# Redesigning a minibinder against a bromo domain-containing protein

The target was Bromo domain-containing protein, from Endopterygota; the chain used may be one domain of it.

Target sequence: MSWTTFRIIVTCFRFFMFTKPVDTEEVPDYTTIIKQPMDLETMMTKVDFHRYECAKDFLNDIELICQNALEYNPAR

Starting binder, the first template: MSLKEELEELFTEFAKKMASAPPAMERFLQKEFFKKFQKIIEKNLPDNLSLDKLAKILKEIQKFMEIAVEVAEKIEEKQ

This is the structural model for those sequences.
């Protein structure tokens, strides 16, 4: 495996961390860095509970997922 | 073009750029990817927000996230 493929896989792994809530036992410093956690499973729950009243509210949560992925850097 | 196809095309572009870029460019390319990702999602939001349509968008994003690693490996094999 080339180092280029390794870099791509590491980046993809960071994307996978946002499909479910981050487990604080596995990543204990996450909530000290990320003040507004968000993930796709939580968004699905919010859809089910009618929490999105407009497109902006939905897009704001998409933006949170993206910004959190960029901000949290577990393997420096 | 479907949401799935747009996301796959975006990730393929991102993976190809990452494969040829020095490590210093990684953060810039990641920011570019997420900016384009957000625009694709915005473009695919229905005019009338329904539970069914929002759930479909989220499921398509989840499916895409699961295959992103597979797409990256395919790009390297072809180089």
């Amino acid at each position: 495996m080339s180092w280029t493929t390794f870099r791509i896989i590491v980046t993809c792994f960071r994307f996978f961390m946002f499909t479910k809530p981050v487990d604080t036992e596995e990543v204990p410093d996450y909530t000290t860095i990320i003040k507004q956690p968000m993930d796709l499973e939580t968004m699905m729950t919010k859809v089910d509970f009618h929490r999105y009243e407009c497109a902006k509210d939905f897009l704001n949560d998409i933006e949170l997922i993206c910004q959190n992925a960029l901000e949290y850097n577990p393997a420096r | 073009m479907s949401l799935k196809e747009e996301l796959e095309e975006l990730f393929t572009e991102f993976a190809k750029k990452m494969a040829s870029a020095p490590p210093a460019m990684e953060r810039f390319l990641q920011k570019e990817f997420f900016k384009k990702f957000q625009k694709i999602i915005e473009k695919n939001l229905p005019d009338n927000l329904s539970l069914d349509k929002l759930a479909k968008i989220l499921k398509e994003i989840q499916k895409f996230m699961e295959i992103a690693v597979e797409v990256a490996e395919k790009i390297e094999e072809k180089q």

Every structure and every binding effect described here was computed; nothing was measured.

## 1. L58H, Q62K and M65F

All three mutations fell on the binder's helix 3. With them applied, contact with the target was predicted to weaken sharply, and the template stayed. In the template, the binder's L58 lay against the target's M43, M44 and F58, Q62 touched L40, and M65 sat on F15 and F16. The mutant could not be placed reliably, so its new contacts cannot be read. Histidine is more polar than leucine, which probably suited that apolar patch poorly.

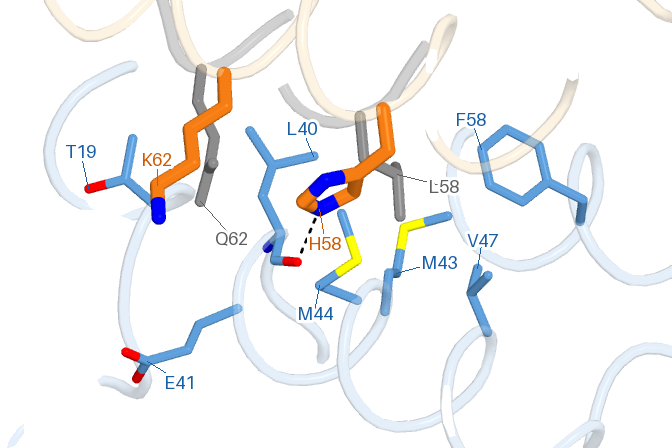
Close-up of the binder's L58H and Q62K, with old side chains in gray, new ones in orange and target residues including L40, M43, M44 and F58 in blue. Dashes in these pictures mark polar contacts in a single prediction; the text follows the consensus of the predictions, so the two can differ.

## 2. F37Y, L51K and K59R

F37Y was on helix 2, L51K and K59R on helix 3. The affinity predicted for this mutant trailed that of the template, which was kept. Y37 held the target's I62 and C66 just as F37 had. K51 stayed against V47 and H50 and added a salt bridge to the target's D48. R59, however, kept only a marginal touch on M44, where K59 had packed. The new charge pair evidently did not make up for the rest, and the contacts do not show which mutation cost most.

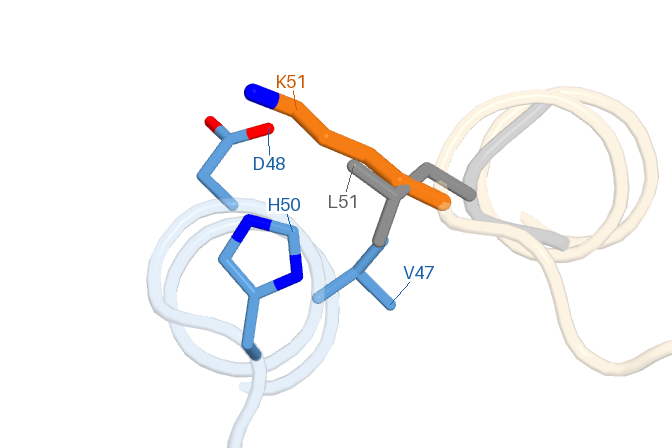
Close-up of the binder's L51K beside the target's V47, D48 and H50.

## 3. F33V, E42D and V69R

The first two mutations were on helix 2, the third on helix 3. Of the two, the template and this mutant, the template was by far the better predicted binder. Its F33 had packed on the target's F15, E42 on L59 and V69 on F16. No dependable placement emerged for the mutant, so the fate of those contacts is unknown. Valine is much smaller than phenylalanine and probably covered less of F15, but the three changes cannot be separated.

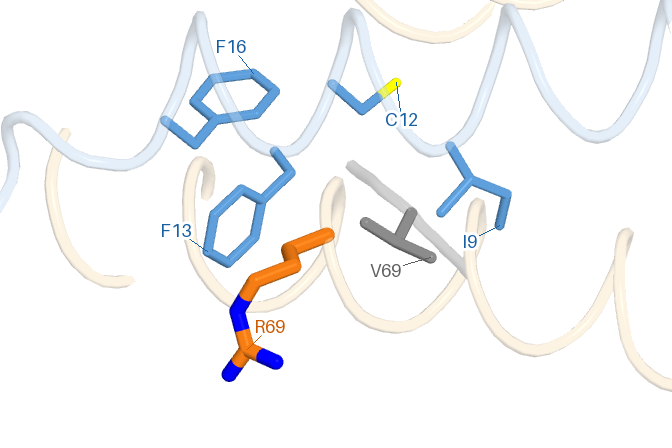
Close-up of the binder's V69R near the target's I9, C12, F13 and F16.

## 4. P22E, R27L and Q38Y

These three mutations were all on helix 2. Predicted affinity for the target was essentially unchanged, and the template was retained without them. P22 had only grazed the target's R7, and E22 made no lasting contact. L27 lost R27's hydrogen bond to the backbone of the target's L70 and kept only slight touches on L70 and R76. Y38 stayed on E63 but exchanged C66 for L59, while the binder's unmutated I41 gained contact with I62. These gains and losses may simply have balanced.

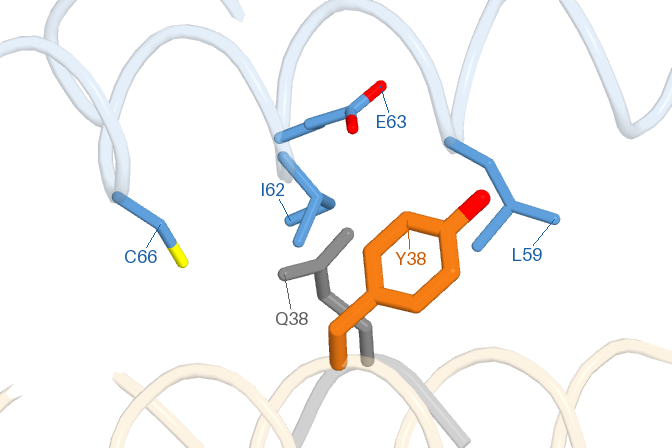
Close-up of the binder's Q38Y among the target's L59, I62, E63 and C66.

## 5. P22I, A68T and V69I

P22I was at the start of helix 2, the other two side by side on helix 3. Contact with the target was predicted to weaken greatly with these mutations, and none was adopted. Beforehand, P22 made a marginal contact with the target's R7, A68 a similarly light one with C12 and F16, and V69 a firmer one with F16. The mutant's position on the target was too uncertain to interpret. Such modest starting contacts do not by themselves explain so large a drop.

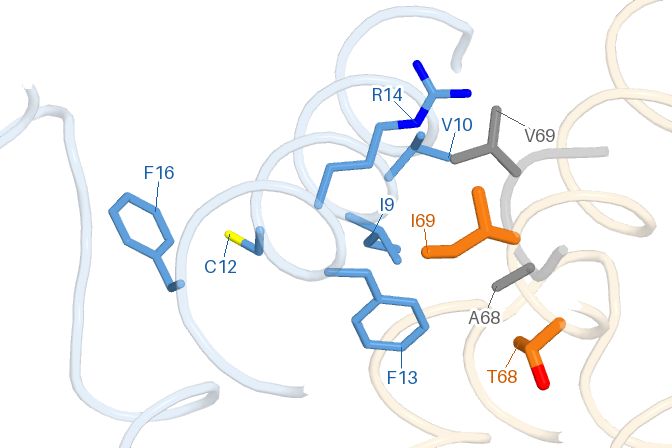
Close-up of the binder's A68T and V69I near target residues including C12, F13 and F16.

## 6. R27Y, F33Y and Q38N

Helix 2 carried all three mutations. The mutant's computed affinity fell short of the template's, so the template was unchanged. Y27 still packed on the target's L70 and reached A75, but R27's hydrogen bond to the L70 backbone was gone. Y33 lost the contact F33 had made with F15. N38 left only faint touches on L59, I62, E63 and C66, where Q38 had packed on the last two. Tyrosine's added hydroxyl may have made position 33 less suited to apolar F15.

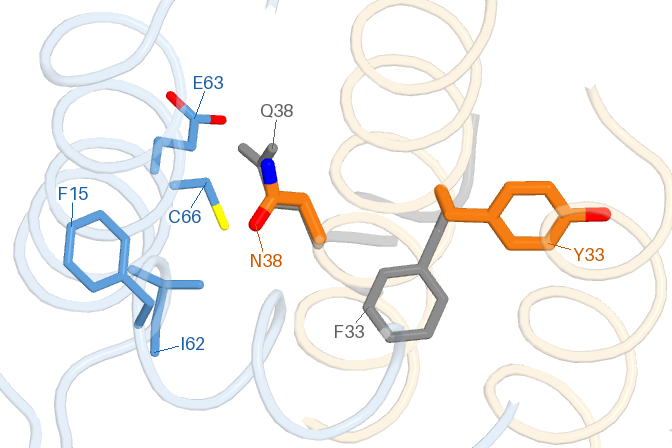
Close-up of the binder's F33Y and Q38N near the target's F15, I62, E63 and C66.

## 7. F37I, I61V and M65E

F37I was on helix 2, the others on helix 3. Between the template and this mutant, the template was predicted to be much the better binder of the target. I37 left the target's I62 and C66 for F15. V61 kept I61's contact with L40. E65 gave up F15 and held only F16. Elsewhere, the binder's Q30 gained a hydrogen bond to R14, I41 met I62 and F64 met F15, yet the prediction was still poor. A negative charge at position 65 was probably a bad match for this aromatic surface.

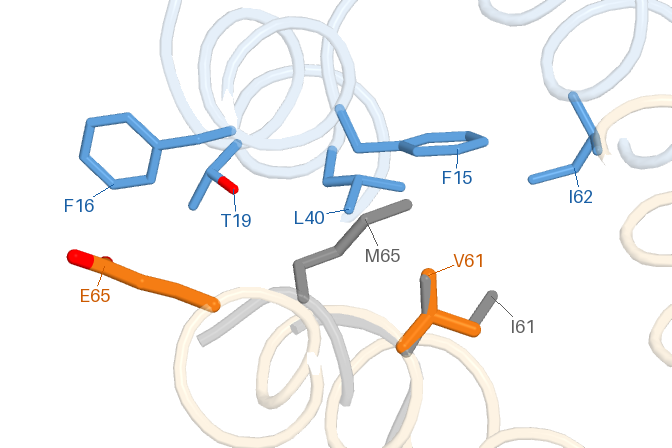
Close-up of the binder's I61V and M65E near target residues including F15, F16 and L40.

## 8. P22A, I41Y and I67E

The first two mutations were on helix 2, the third on helix 3. Predicted affinity for the target after these changes was heavily reduced, and the template stood. P22 had brushed the target's R7, and I41 had lightly touched F58, L59 and I62. I67 had no steady contact with the target at all. Because the mutant's pose was unreliable, the contacts cannot say which change did the damage.

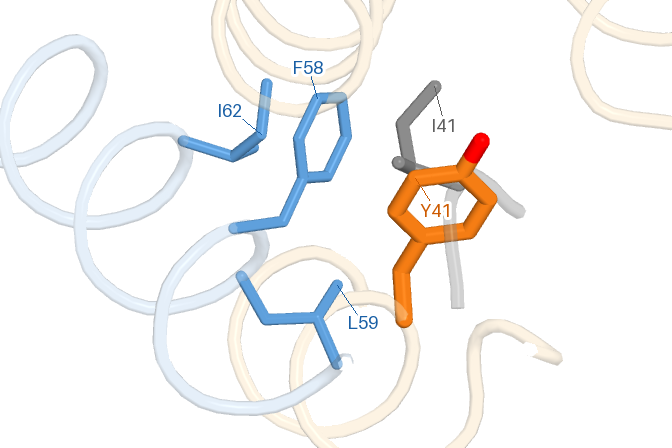
Close-up of the binder's I41Y, laid onto the earlier design's pose, near the target's F58, L59 and I62.

## 9. A21N, Q30E and A68M

A21N was in the loop before helix 2, Q30E on helix 2 and A68M on helix 3. With these mutations applied, contact with the target was predicted to strengthen, and the mutant became the new template, carrying all three forward. The binder shifted on the target. E30 replaced Q30's hydrogen bond to T11 with a salt bridge to R14, and also packed on L70. There were losses too: A21's backbone hydrogen bond to R7, R27's bond to the L70 backbone and K31's packing on L70. M68 made no steady contact. The pairing of opposite charges at E30 and R14 is a plausible reason for the gain, but the mutations were not tested apart.

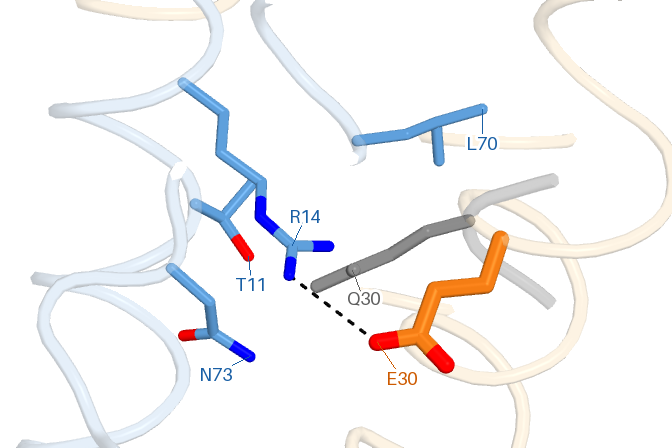
Close-up of the binder's Q30E near the target's T11, R14, L70 and N73.

## 10. F34L, A55R and M65I

F34L was on helix 2, A55R and M65I on helix 3. The affinity predicted for this mutant exceeded that of the template, so it became the new template with these three mutations added to the earlier three. L34 kept F34's contacts with the target's C66 and L70 but dropped F18 and A69. R55 packed on M44 and formed a salt bridge with D48, where A55 had barely reached M44 and V47. I65 held the same F15, F18 and T19 as M65, and the binder's V69 gained C12. R55's positive charge opposite D48 probably helped, though no mutation was isolated.

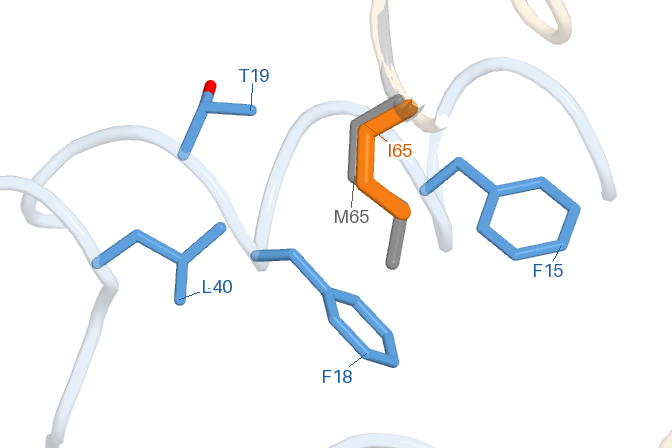
Close-up of the binder's M65I against target residues including F15, F18 and T19.

## 11. L10A, M18L and Q38V

The first two mutations were on helix 1, the third on helix 2. Of the template and this mutant, neither was predicted to be clearly the better binder, and the template was kept. Position 10 made no steady contact before or after. L18 exchanged M18's packing on the target's I8 for a backbone hydrogen bond to R7. V38 kept E63 but lost C66. Elsewhere, the binder's F11, R27 and K31 gained contacts with C12 and L70, while F14 lost F15 and P22 lost T4 and R7. The exchanges may have cancelled out.

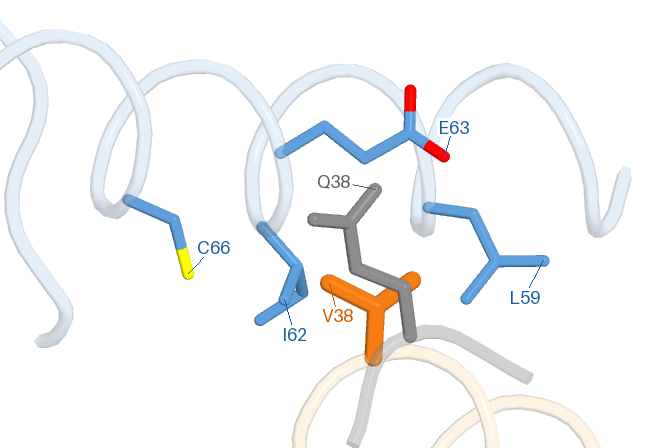
Close-up of the binder's Q38V near the target's L59, I62, E63 and C66.

## 12. F14Y, P22S and E42K

F14Y was on helix 1, the others on helix 2. Predicted affinity for the target was reduced, and the template was not replaced. Y14 kept the target's T11 but lost F15. S22 merely skimmed R7, where P22 had packed on T4, R7 and I8. K42 still lay on L59. The binder's R27 and K31 regained contact with L70, but M25, F37 and I75 lost T11, I62 and I8. Serine is smaller and more polar than proline, which may have weakened this edge of the interface.

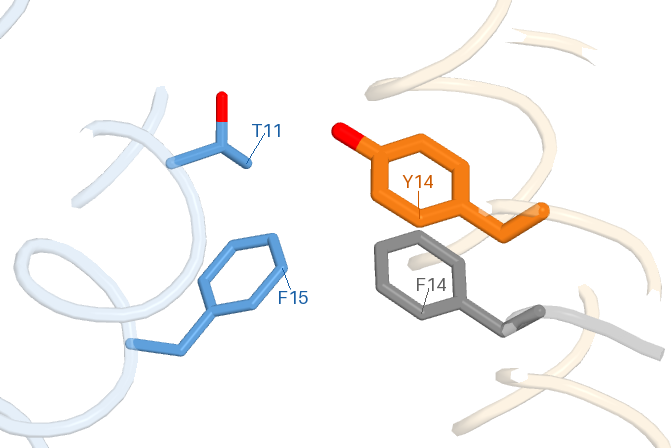
Close-up of the binder's F14Y beside the target's T11 and F15.

## 13. E42D, L58A and I65M

E42D was on helix 2, the other two on helix 3; I65M restored the methionine used earlier. Contact with the target was predicted to weaken severely with these mutations, and the template remained. It had E42 on the target's L59, L58 on M43, M44 and F58, and I65 on F15, F18 and T19. The mutant settled into no trustworthy position. Alanine is far smaller than leucine and probably left the area around M43, M44 and F58 poorly filled, but the other changes may share the blame.

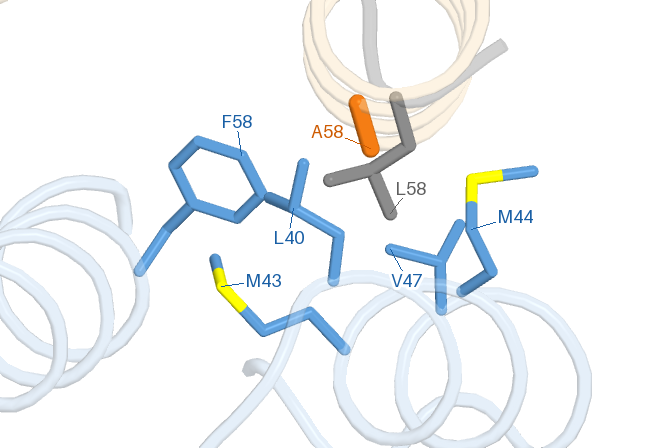
Close-up of the binder's L58A near target residues including M43, M44 and F58.

## 14. E26D, R55N and I57S

E26D was on helix 2, the others on helix 3. The mutant's predicted affinity trailed the template's, and the template was retained. D26 kept the salt bridge to the target's R7 but lost E26's packing there. N55 replaced R55's salt bridge to D48 with a hydrogen bond, and its packing moved from M44 to V47. S57 lost I57's contact with F58. The binder's M18 gained contact with R7, but P22 lost it. Serine, small and polar, was probably a poor partner for F58.

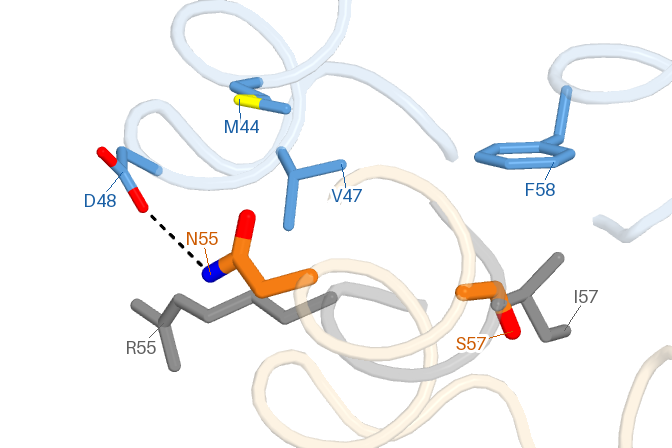
Close-up of the binder's R55N and I57S near the target's M44, V47, D48 and F58.

## 15. L34F, L45E and L54Q

L34F, on helix 2, restored the starting phenylalanine; L45E was in the loop before helix 3 and L54Q on helix 3. Of the template and this mutant, the template was predicted to bind the target far better. The binder shifted, and F34 faced the target's L59, I62 and E63 instead of C66 and L70. E45 lost all of L45's contacts with A55, F58 and L59. Q54 kept V47 and F58 and added Y52. A charged side chain at position 45 probably suited that largely apolar pocket badly.

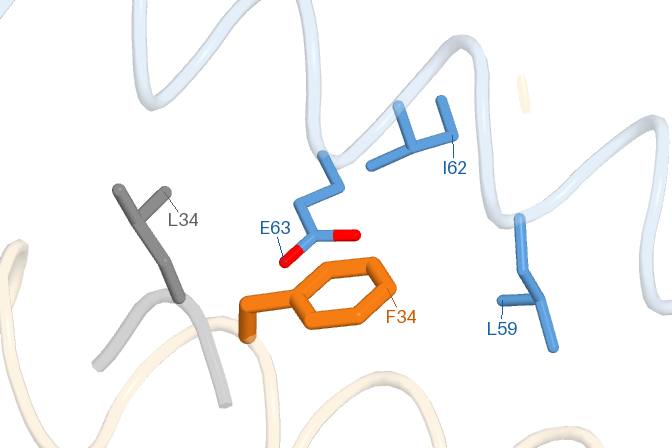
Close-up of the binder's L34F, with the old binder laid onto the new pose, near the target's L59, I62 and E63.

## 16. P22T, L54A and I61L

P22T was on helix 2, the others on helix 3. Predicted affinity for the target was reduced, and the template stayed in place. T22 lost P22's contacts with the target's T4, R7 and I8. A54 still touched V47 and F58, and L61 still lay on L40. The binder's R27, K31 and L34 gained contacts with L70 and F15, while F14, M25 and E30 lost theirs with F15, T11 and L70. Alanine's smaller side chain may have covered V47 and F58 less fully.

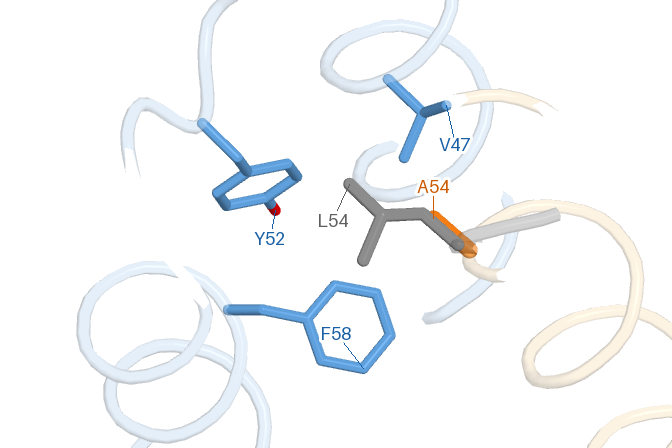
Close-up of the binder's L54A near the target's V47, Y52 and F58.

## 17. L34M, L49H and R55Q

L34M was on helix 2, L49H in the loop and R55Q on helix 3. With these mutations, contact with the target was predicted to weaken strongly, and the template was kept. M34 held the target's C66 and L70 and even added F15. H49 lost L49's contacts with C54 and A55. Q55 packed on V47 and made a hydrogen bond to D48, without R55's salt bridge or its contact with M44. Glutamine carries no charge to pair with D48, a likely part of the loss.

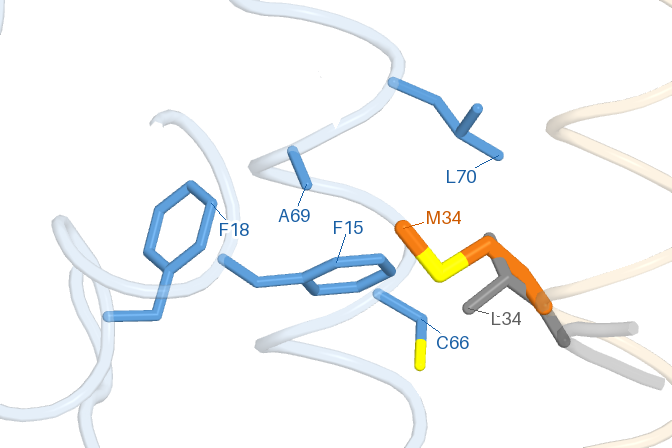
Close-up of the binder's L34M near target residues including F15, C66 and L70.

## The final design

The best design was the mutant from trial 10, carrying A21N, Q30E, F34L, A55R, M65I and A68M. It was predicted to bind far better than the starting binder.

Final binder: MSLKEELEELFTEFAKKMASNPPAMERFLEKEFLKKFQKIIEKNLPDNLSLDKLRKILKEIQKFIEIMVEVAEKIEEKQ

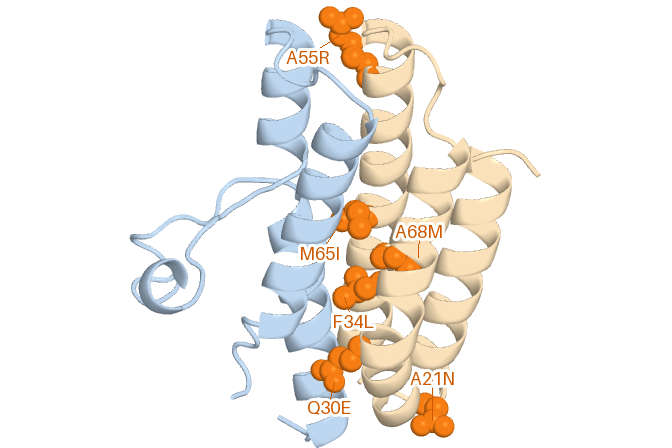
The whole final complex, with the target in pale blue, the binder in pale orange and the side chains that differ from the start as orange spheres.

## What this target wants from a binder

The predictions favor a broad apolar face with a few well-placed charges. On helix 3, L54, I57, L58 and I61 cover the target's L40, M43, M44, V47 and F58. Position 58 appears to need a large apolar side chain: histidine and alanine both appeared in mutants that fared far worse. Isoleucine is the favored choice at 65, against F15, F18 and T19, while glutamate there is best avoided. In the loop, L45 and L49 should stay apolar.

On helix 2, F33 and F37 are best left as phenylalanine, and leucine is favored at 34. P22 is worth keeping in the final pose, where serine and threonine both lost contact. Position 38 looks more forgiving, since mutants with tyrosine or valine held level.

Charges are favored where they meet their opposites: E26 with the target's R7, E30 with R14 and R55 with D48. At 55, neutral asparagine and glutamine gave up the salt bridge, and both mutants were predicted to be weaker. An added salt bridge is no guarantee, though, as L51K showed.

Every mutation was tried alongside two others, so these preferences are inferences about positions, not proven single effects.